The target is the tail terminator from unclassified Caudoviricetes.

Target sequence: MTDLAPSIRAAILAESDITNYLSQWNGAPAVFTRRPVPEDAQFPMIVVSPDIAHDDFDGLKARREVITRDVIIYGRVAAAGSADDHTRRVDAIGYLLREIFHRQPHVLVNDDFRVVSINVTGPLAAPTDSDSIVARVVTLIVRTEQT

Starting binder sequence: SSFDYNTDGLSPEEKEILDEHGFPYLFKLFLEVRREKRARGESLTEEEFNRVFDPEEALSASKESLTVRLKDGEVYRVSSDGEVEKL

Modelled complex:
């Protein structure tokens, strides 16, 4: 099974304009590829969702795949303008994720497959369990070709 | 919640446009500042982010463009197609 999570995380980590606005966890920007996230992780953070749609086309060995992954940005809601309020930052990160991925297949580097295209939807509001948390989801629709 | 612009000079129609479209316009301005910084080999800072997303005043707003003055006095017009002009 093609796993895009490492490539997505690497592309995000390569963008200083995003990582400068994330919290740090264990000496690195808070970009996680599995749940649950560490209990001591702090906002703002990014989670590359493990819940993906994965469609194979054609029964031939030289296959194309369509893989859908969500990238979710979390932040704290606080008084507008305060340093503790991440609302503007979460929105900006969502749009930056769109900028770095949308129609830019080359940003996903991998030895095992060729990325043919990336289409991005969002950022869109995502539900949270708390009024003090803001979240946005950016969805990557990635078309790959086996090498 | 919302951005804390001075909007006293705007009509009710302009304020409505700003409420709906203001952040997308500011993000287009941010992309231009980012592009210029990267062309010089420089990184964006937290200060630069706040400069763009916390403007001093909205001078005009329409479905075609937003004109804002930033807290350092610089004035920009941002078009809906993403073109940015420093005034």
């Amino acid at each position: 099974m093609t796993d895009l999570a490492p490539s997505i995380r690497a592309a995000i980590l390569a963008e200083s304009d995003i990582t400068n606005y994330l919290s740090q966890w264990n000496g690195a920007p808070a970009v996680f590829t599995r749940r649950p996230v560490p209990e001591d992780a702090q906002f703002p953070m990014i989670v590359v969702s493990p819940d993906i749609a994965h469609d194979d086309f054609d029964g031939l060995k030289a296959r194309r795949e369509v893989i859908t992954r969500d990238v979710i940005i979390y932040g704290r809601v606080a008084a507008a303008g305060s340093a503790d309020d991440h609302t503007r930052r979460v929105d900006a990160i969502g749009y930056l994720l769109r900028e770095i991925f949308h129609r830019q297949p080359h940003v996903l580097v991998n030895d095992d497959f060729r990325v043919v295209s990336i289409n991005v939807t969002g950022p869109l509001a995502a539900p949270t369990d708390s009024d003090s948390i803001v979240a946005r989801v950016v969805t990557l629709i990635v078309r790959t070709e086996q090498t | 919640s919302s951005f804390d612009y001075n909007t006293d000079g705007l009509s009710p129609e302009e304020k409505e446009i700003l409420d709906e479209h203001g952040f997308p316009y500011l993000f287009k301005l941010f992309l231009e500042v980012r592009r210029e910084k990267r062309a010089r080999g420089e990184s964006l800072t937290e200060e630069e982010f706040n400069r763009v997303f916390d403007p001093e005043e909205a001078l005009s707003a329409s479905k075609e463009s937003l004109t804002v003055r930033l807290k350092d006095g610089e004035v920009y017009r941002v078009s809906s197609d993403g073109e940015v002009e420093k005034l």

All structures and binding effects described here are predicted by a model, and none is an experimental measurement.

## Candidate 1

What happens when the binder takes S2->N in its opening loop and F27->M in helix 1?

Result: The candidate ranks far better than the start and becomes the incumbent. S2 only grazes target A80 and R88, whereas N2 makes a backbone hydrogen bond to R88. F27 lies against target Y95, L96 and E99, while the more flexible methionine meets A92 and Y95.

Elsewhere, binder S43 gains a hydrogen bond to target S16, and binder L44 reaches target Y21. Binder F23 loses target A92, and binder F30 and R34 lose target L96. Neither mutation can take the credit alone.

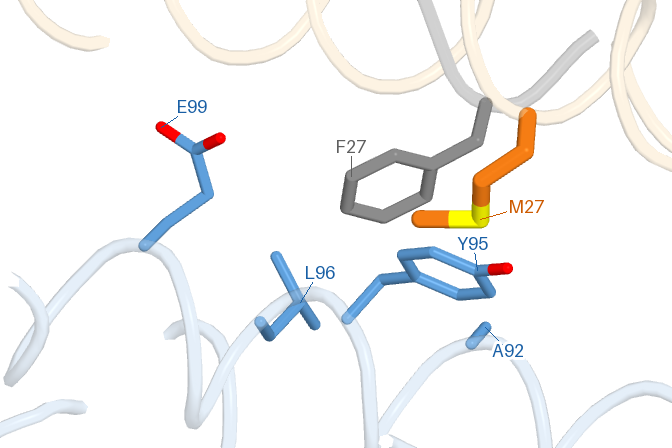
F27->M beside target A92, Y95, L96 and E99, with the old side chain gray, the new one orange and target residues blue. Here and below, any dashes link polar atoms that lie close in one sampled model; the discussion ignores those that don't recur across predictions.

## Candidate 2

How does an acid, L44->D, fare in the loop between binder helices 1 and 2?

Result: It scores far below the incumbent. L44 makes backbone hydrogen bonds to target D17 and N20 and rests against D17, Y21 and L96. With aspartate, the binder cannot be placed reliably. The mutation probably removes useful nonpolar surface while setting a negative charge beside the target's acidic D17.

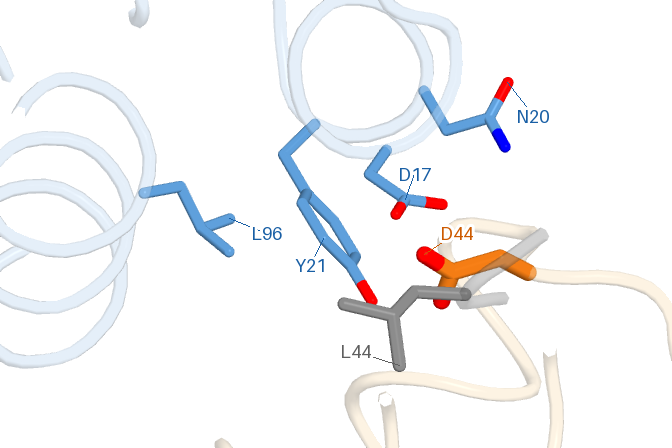
L44->D, overlaid on the earlier design's pose, with target D17, N20, Y21 and L96.

## Candidate 3

What about the opposite charge at that binder position, L44->K?

Result: This is predicted to be highly deleterious too, and no dependable pose emerges. Lysine might in principle pair with target D17, but the failure of both charges suggests that leucine's nonpolar fit against target Y21 and its neighbours matters more.

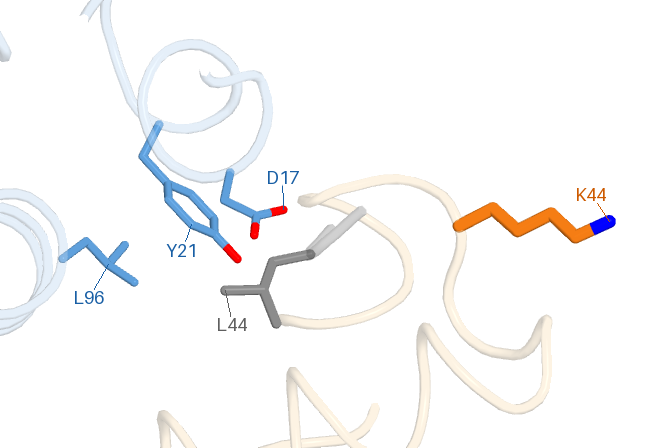
L44->K, superimposed on the earlier design's pose, with target D17, Y21 and L96.

## Candidate 4

Where does the binder rank with F23->D in helix 1 and S43->L in the loop that follows?

Result: It ranks far worse. In the incumbent, F23 lies against target D91 and Y95, and S43 hydrogen-bonds to target S16. The candidate's own contacts are uncertain. Aspartate may be repelled by target D91, and leucine lacks serine's hydroxyl, so either mutation could be responsible.

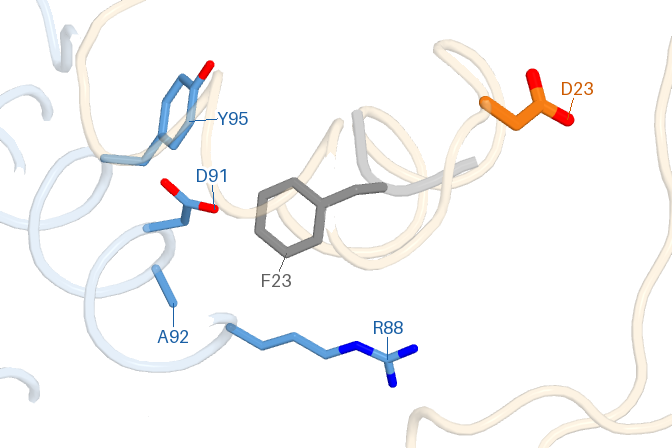
F23->D, laid onto the earlier design's pose, with target R88, D91, A92 and Y95.

## Candidate 5

What follows from F23->Y and F30->N, both in binder helix 1?

Result: The pair is predicted to impair binding severely, leaving the pose unresolved. F23 normally touches target D91 and Y95, and F30 touches target Y21. Tyrosine keeps the ring but adds a hydroxyl to accommodate, while asparagine replaces a ring with a small polar amide. Their effects cannot be separated here.

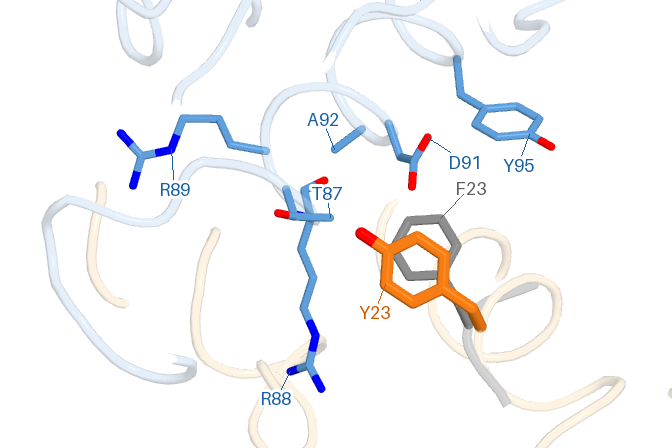
F23->Y, placed on the earlier design's pose, with target T87, R88, R89, D91, A92 and Y95.

## Candidate 6

Does H21->K, also in binder helix 1, make a difference?

Result: It is predicted to be helpful and joins the incumbent. Neither the histidine nor the lysine keeps a steady contact with the target, so the contacts do not explain the gain. Lysine generally suits a helix better than histidine does, which may help the binder's own fold.

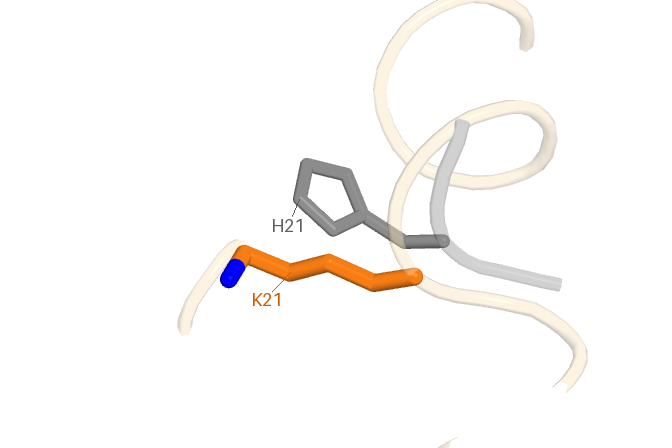
H21->K on the binder, with no target residue near enough to draw.

## Candidate 7

What does D54->F do in the loop after binder helix 2?

Result: The candidate scores above the incumbent and replaces it. Although D54 forms a salt bridge with target R88 in the starting design, it has no lasting partner by this stage. F54 lies against target G81 and R88, plausibly because a flat ring suits both glycine's exposed backbone and arginine's long side chain. Binder D4 also gains a salt bridge with target R88, while binder N2 and F3 lose their contacts with it.

Strictly, one candidate comes before this one, so the order needs a correction: F53->M, below, is tried first, against the incumbent that still has D54.

## Position 53, before D54->F

Can methionine stand in for phenylalanine in binder helix 2, as F53->M?

Result: The mutation is predicted to be very harmful. F53 makes a backbone hydrogen bond to target R88 and covers A92, whereas the methionine variant has no trustworthy placement. A rigid ring may fit over the small alanine in a way that a flexible chain cannot.

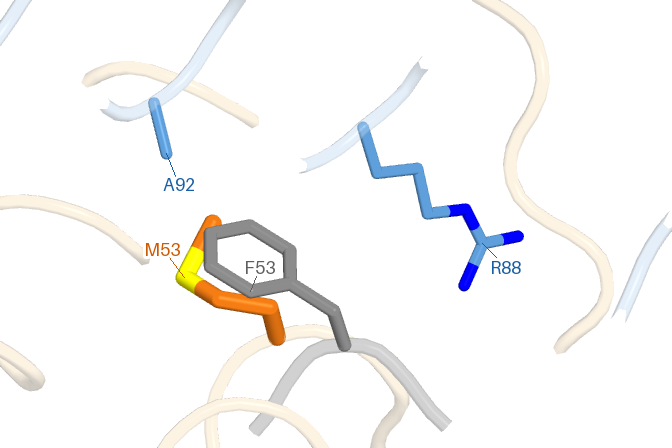
F53->M near target R88 and A92.

## Position 54, carried forward

Which design, then, goes forward once D54->F has its turn?

Result: The candidate with F54 ranks better, as described, and it is the incumbent for the next comparison. It keeps F53, so two neighbouring binder rings now meet the target around G81, R88 and A92.

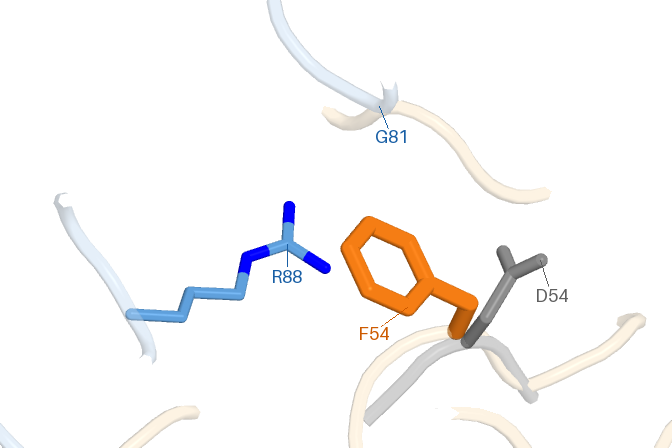
D54->F near target G81 and R88.

## Candidate 9

How does binder helix 1 respond to F30->A?

Result: The candidate ranks far worse, with no reliable docking arrangement. F30 contacts target Y21, and alanine's methyl group is probably too short to replace that meeting of rings. This single mutation shows that position 30 is sensitive in its own right.

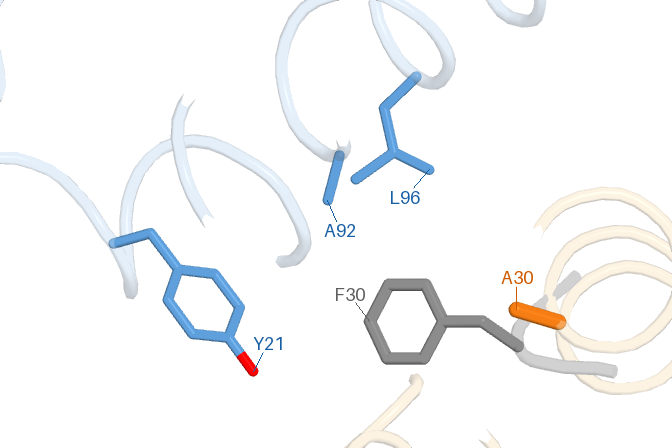
F30->A with target Y21, A92 and L96.

## Candidate 10

Is one positive residue as good as another in R34->K, on binder helix 1?

Result: Lysine scores far below arginine. R34 forms salt bridges with target E15 and D17 and also leans on D17, while the lysine variant's pose is uncertain. Arginine's broad guanidinium group can engage two acids together, so geometry seems to matter beyond charge.

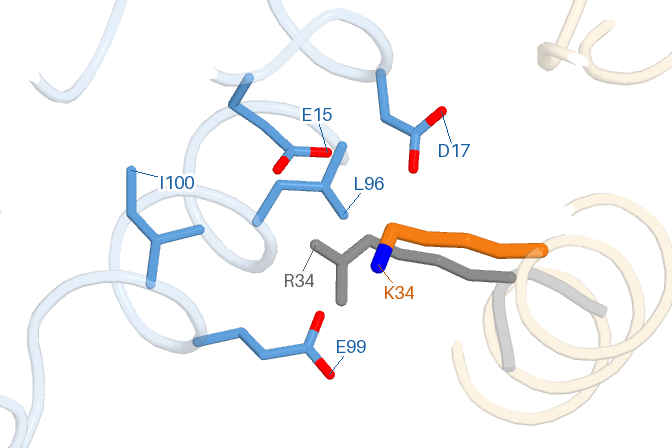
R34->K with target E15, D17, L96, E99 and I100.

## Candidate 11

What comes of combining R34->A in binder helix 1 with F54->T after helix 2?

Result: The combination is predicted to be strongly deleterious, and its contacts cannot be assigned. Alanine cannot form R34's salt bridges with target E15 and D17, and threonine lacks the ring that meets target G81 and R88. The previous candidate makes the arginine a likely contributor, though this pair does not isolate it.

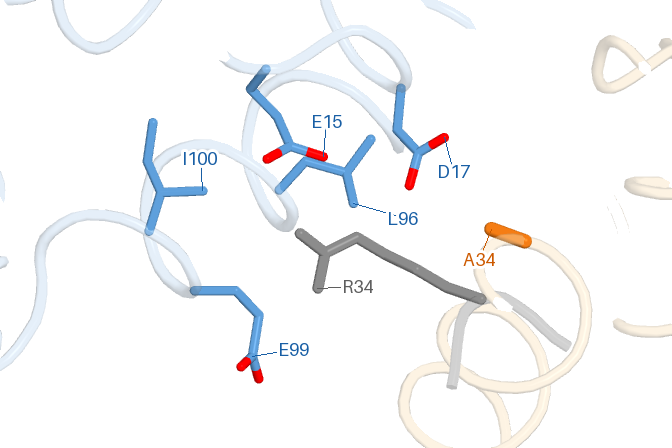
R34->A with target E15, D17, L96, E99 and I100.

## Candidate 12

What is the effect of a small side chain, F53->A, in binder helix 2?

Result: It is predicted to impair binding greatly, and the model finds no convincing pose. Alanine could in principle keep the backbone hydrogen bond to target R88, so the likelier cost is the loss of the ring over target A92.

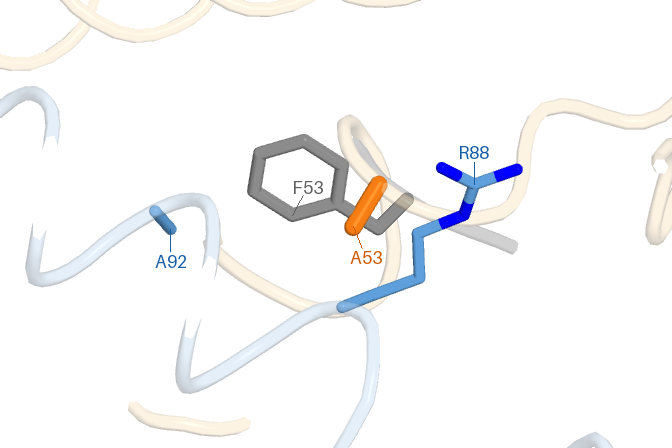
F53->A beside target R88 and A92.

## Candidate 13

How does L44->V, which keeps this binder loop position nonpolar, compare?

Result: It ranks far worse. V44 retains the backbone hydrogen bonds to target D17 and N20 and still touches D17, but it no longer reaches target Y21. A new contact between binder F49 and target A92 does not compensate. Together with the charged variants, this suggests that the site needs leucine's length as well as its nonpolar character.

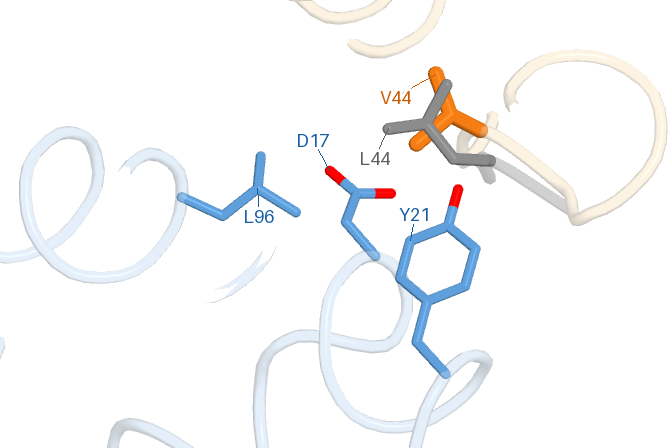
L44->V beside target D17, Y21 and L96.

## Candidate 14

What does a positive charge bring to binder helix 1 through L31->K?

Result: The candidate scores far below the incumbent. L31 rests against target E99, which might seem to invite a salt bridge, yet the lysine variant has no well-defined pose. Leucine probably uses the nonpolar stem of the glutamate, so a nearby acid need not call for a base.

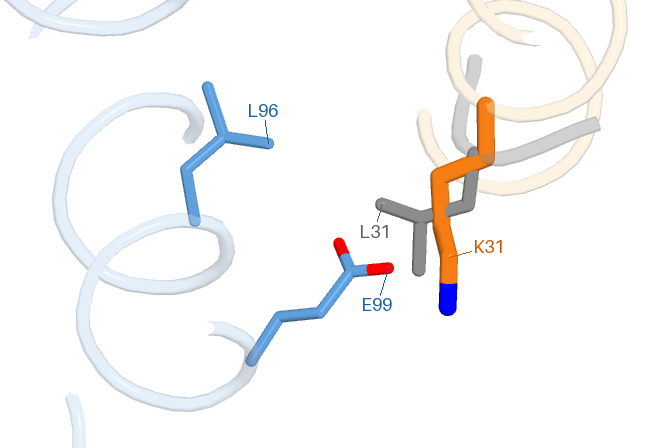
L31->K beside target L96 and E99.

## Candidate 15

Does an added hydroxyl, F53->Y, matter in binder helix 2?

Result: It is predicted to be very harmful. The complex is too uncertain to show whether F53's contacts with target R88 and A92 survive. An aromatic ring alone is evidently insufficient, perhaps because the hydroxyl lacks room or a hydrogen-bonding partner.

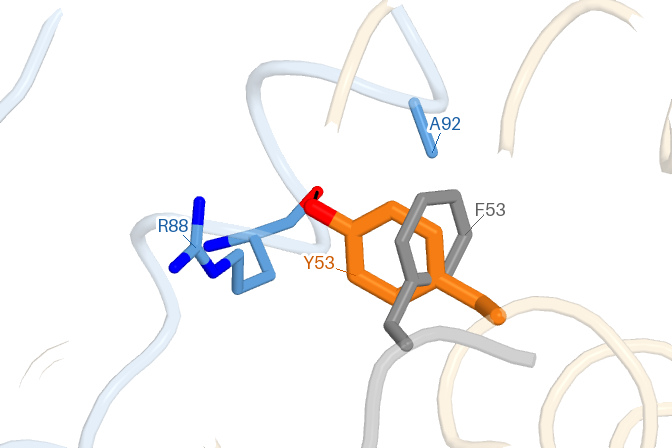
F53->Y with target R88 and A92.

## Candidate 16

What changes with D4->T in the binder's opening loop?

Result: The mutation is predicted to be neutral, and the incumbent keeps D4. The salt bridge to target R88 gives way to a hydrogen bond with that residue, plus packing against target A80 and R88. The two ways of engaging the arginine appear roughly equivalent.

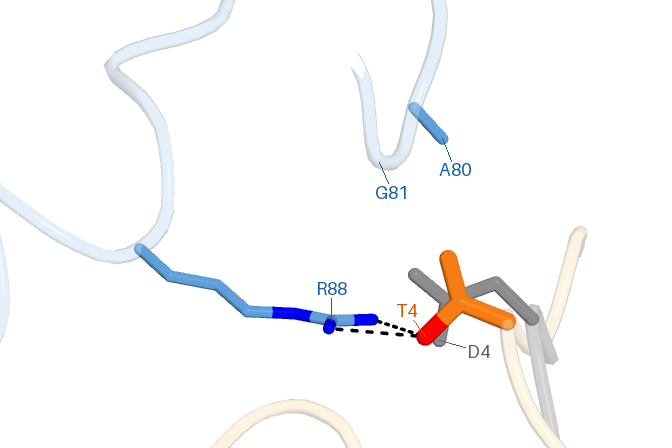
D4->T with target A80, G81 and R88.

## Candidate 17

How does F49->E fare in binder helix 2?

Result: It ranks far worse, and the binder's position becomes uncertain. F49 sits among target Y21, R88 and R89. Glutamate complements the charge of those arginines, but it probably cannot replace the broad surface that a ring offers to all three residues.

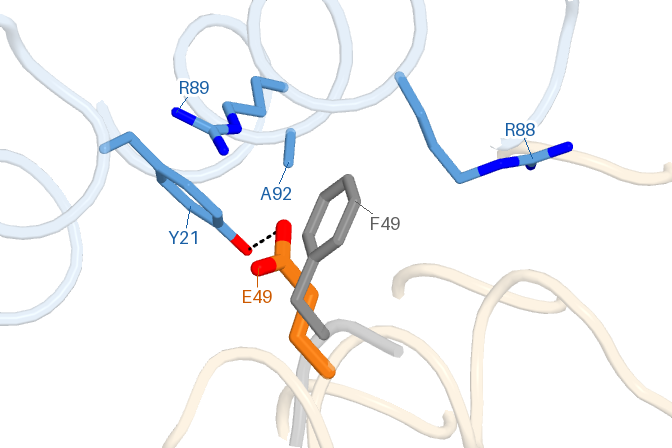
F49->E with target Y21, R88, R89 and A92.

## Candidate 18

What about a polar amide, F53->Q, in the same binder helix?

Result: Glutamine scores far below phenylalanine. Q53 keeps the backbone hydrogen bond to target R88 but loses contact with A92. Binder F23 also loses target Y95, although binder R34 and F49 pick up target L96 and A92, respectively. Along with the methionine, alanine and tyrosine variants, this points to a specific fit for phenylalanine.

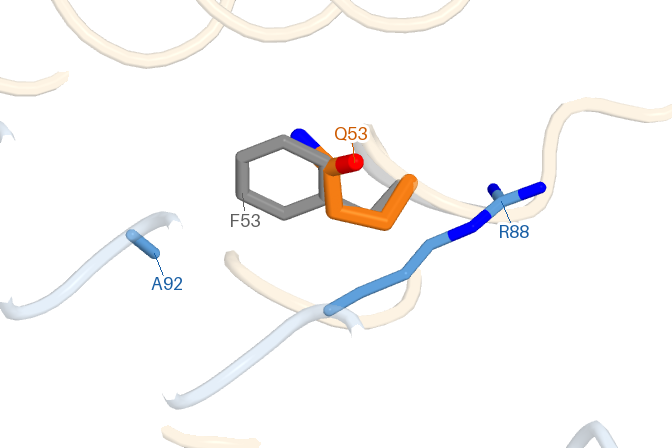
F53->Q near target R88 and A92.

## Candidate 19

Where do two binder loop mutations, D4->I and F54->N, leave the design?

Result: The candidate ranks worse. I4 gives up the salt bridge to target R88 and only brushes A80 and G81. N54 has no stable contact in place of the ring's packing against target G81 and R88, and binder F53 loses its backbone hydrogen bond to R88. A looser hold on that arginine may explain the decline, but neither mutation is isolated.

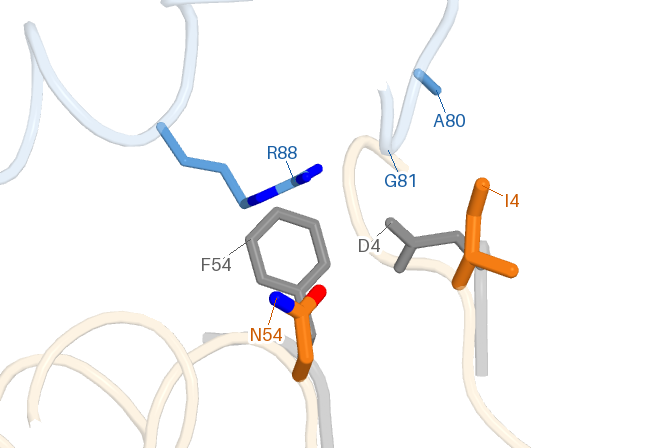
D4->I and F54->N with target A80, G81 and R88.

## What the target wants

The best design overall is candidate 8, the one that adds D54->F to S2->N, F27->M and H21->K. It ranks far better than the start, and its interface is predicted with confidence.

Final binder sequence: SNFDYNTDGLSPEEKEILDEKGFPYLMKLFLEVRREKRARGESLTEEEFNRVFFPEEALSASKESLTVRLKDGEVYRVSSDGEVEKL

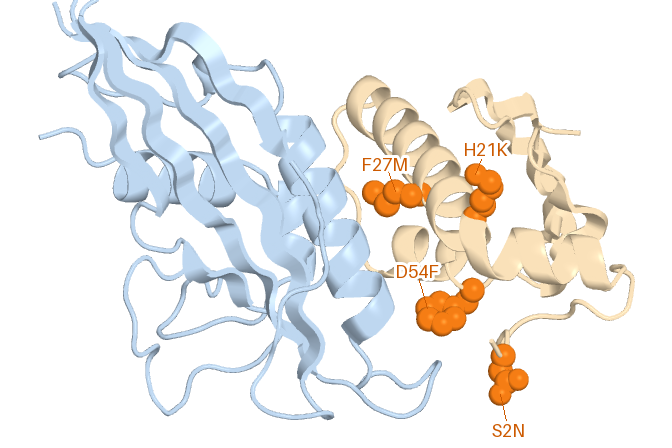
The whole final complex, with the target pale blue, the binder pale orange and side chains that differ from the start as orange spheres.

The predictions favor closely fitted nonpolar side chains along the target's helices. Binder F30, L44 and F49 gather around target Y21, F53 covers target A92, and L31 meets target E99. Binder F23 and M27 share target Y95, though the evidence for each comes only from paired mutations. A ring at binder position 54 adds packing against target G81 and R88.

Among polar contacts, the predictions favor arginine at binder position 34, facing target E15 and D17. Binder R38 bridges to the same acids, E46 pairs with target R89, and T45 makes a backbone hydrogen bond to target Y21, but these three positions are untested. Binder position 4 can engage target R88 with either aspartate or threonine, and lysine is favored over histidine at binder position 21 without a steady contact.

The predictions argue against putting charges at binder positions 31, 44 and 49, even beside an opposite charge, and against shrinking the side chains at 30, 44 or 53. Even the conservative-looking R34->K, L44->V and F53->Y are predicted to impair binding greatly.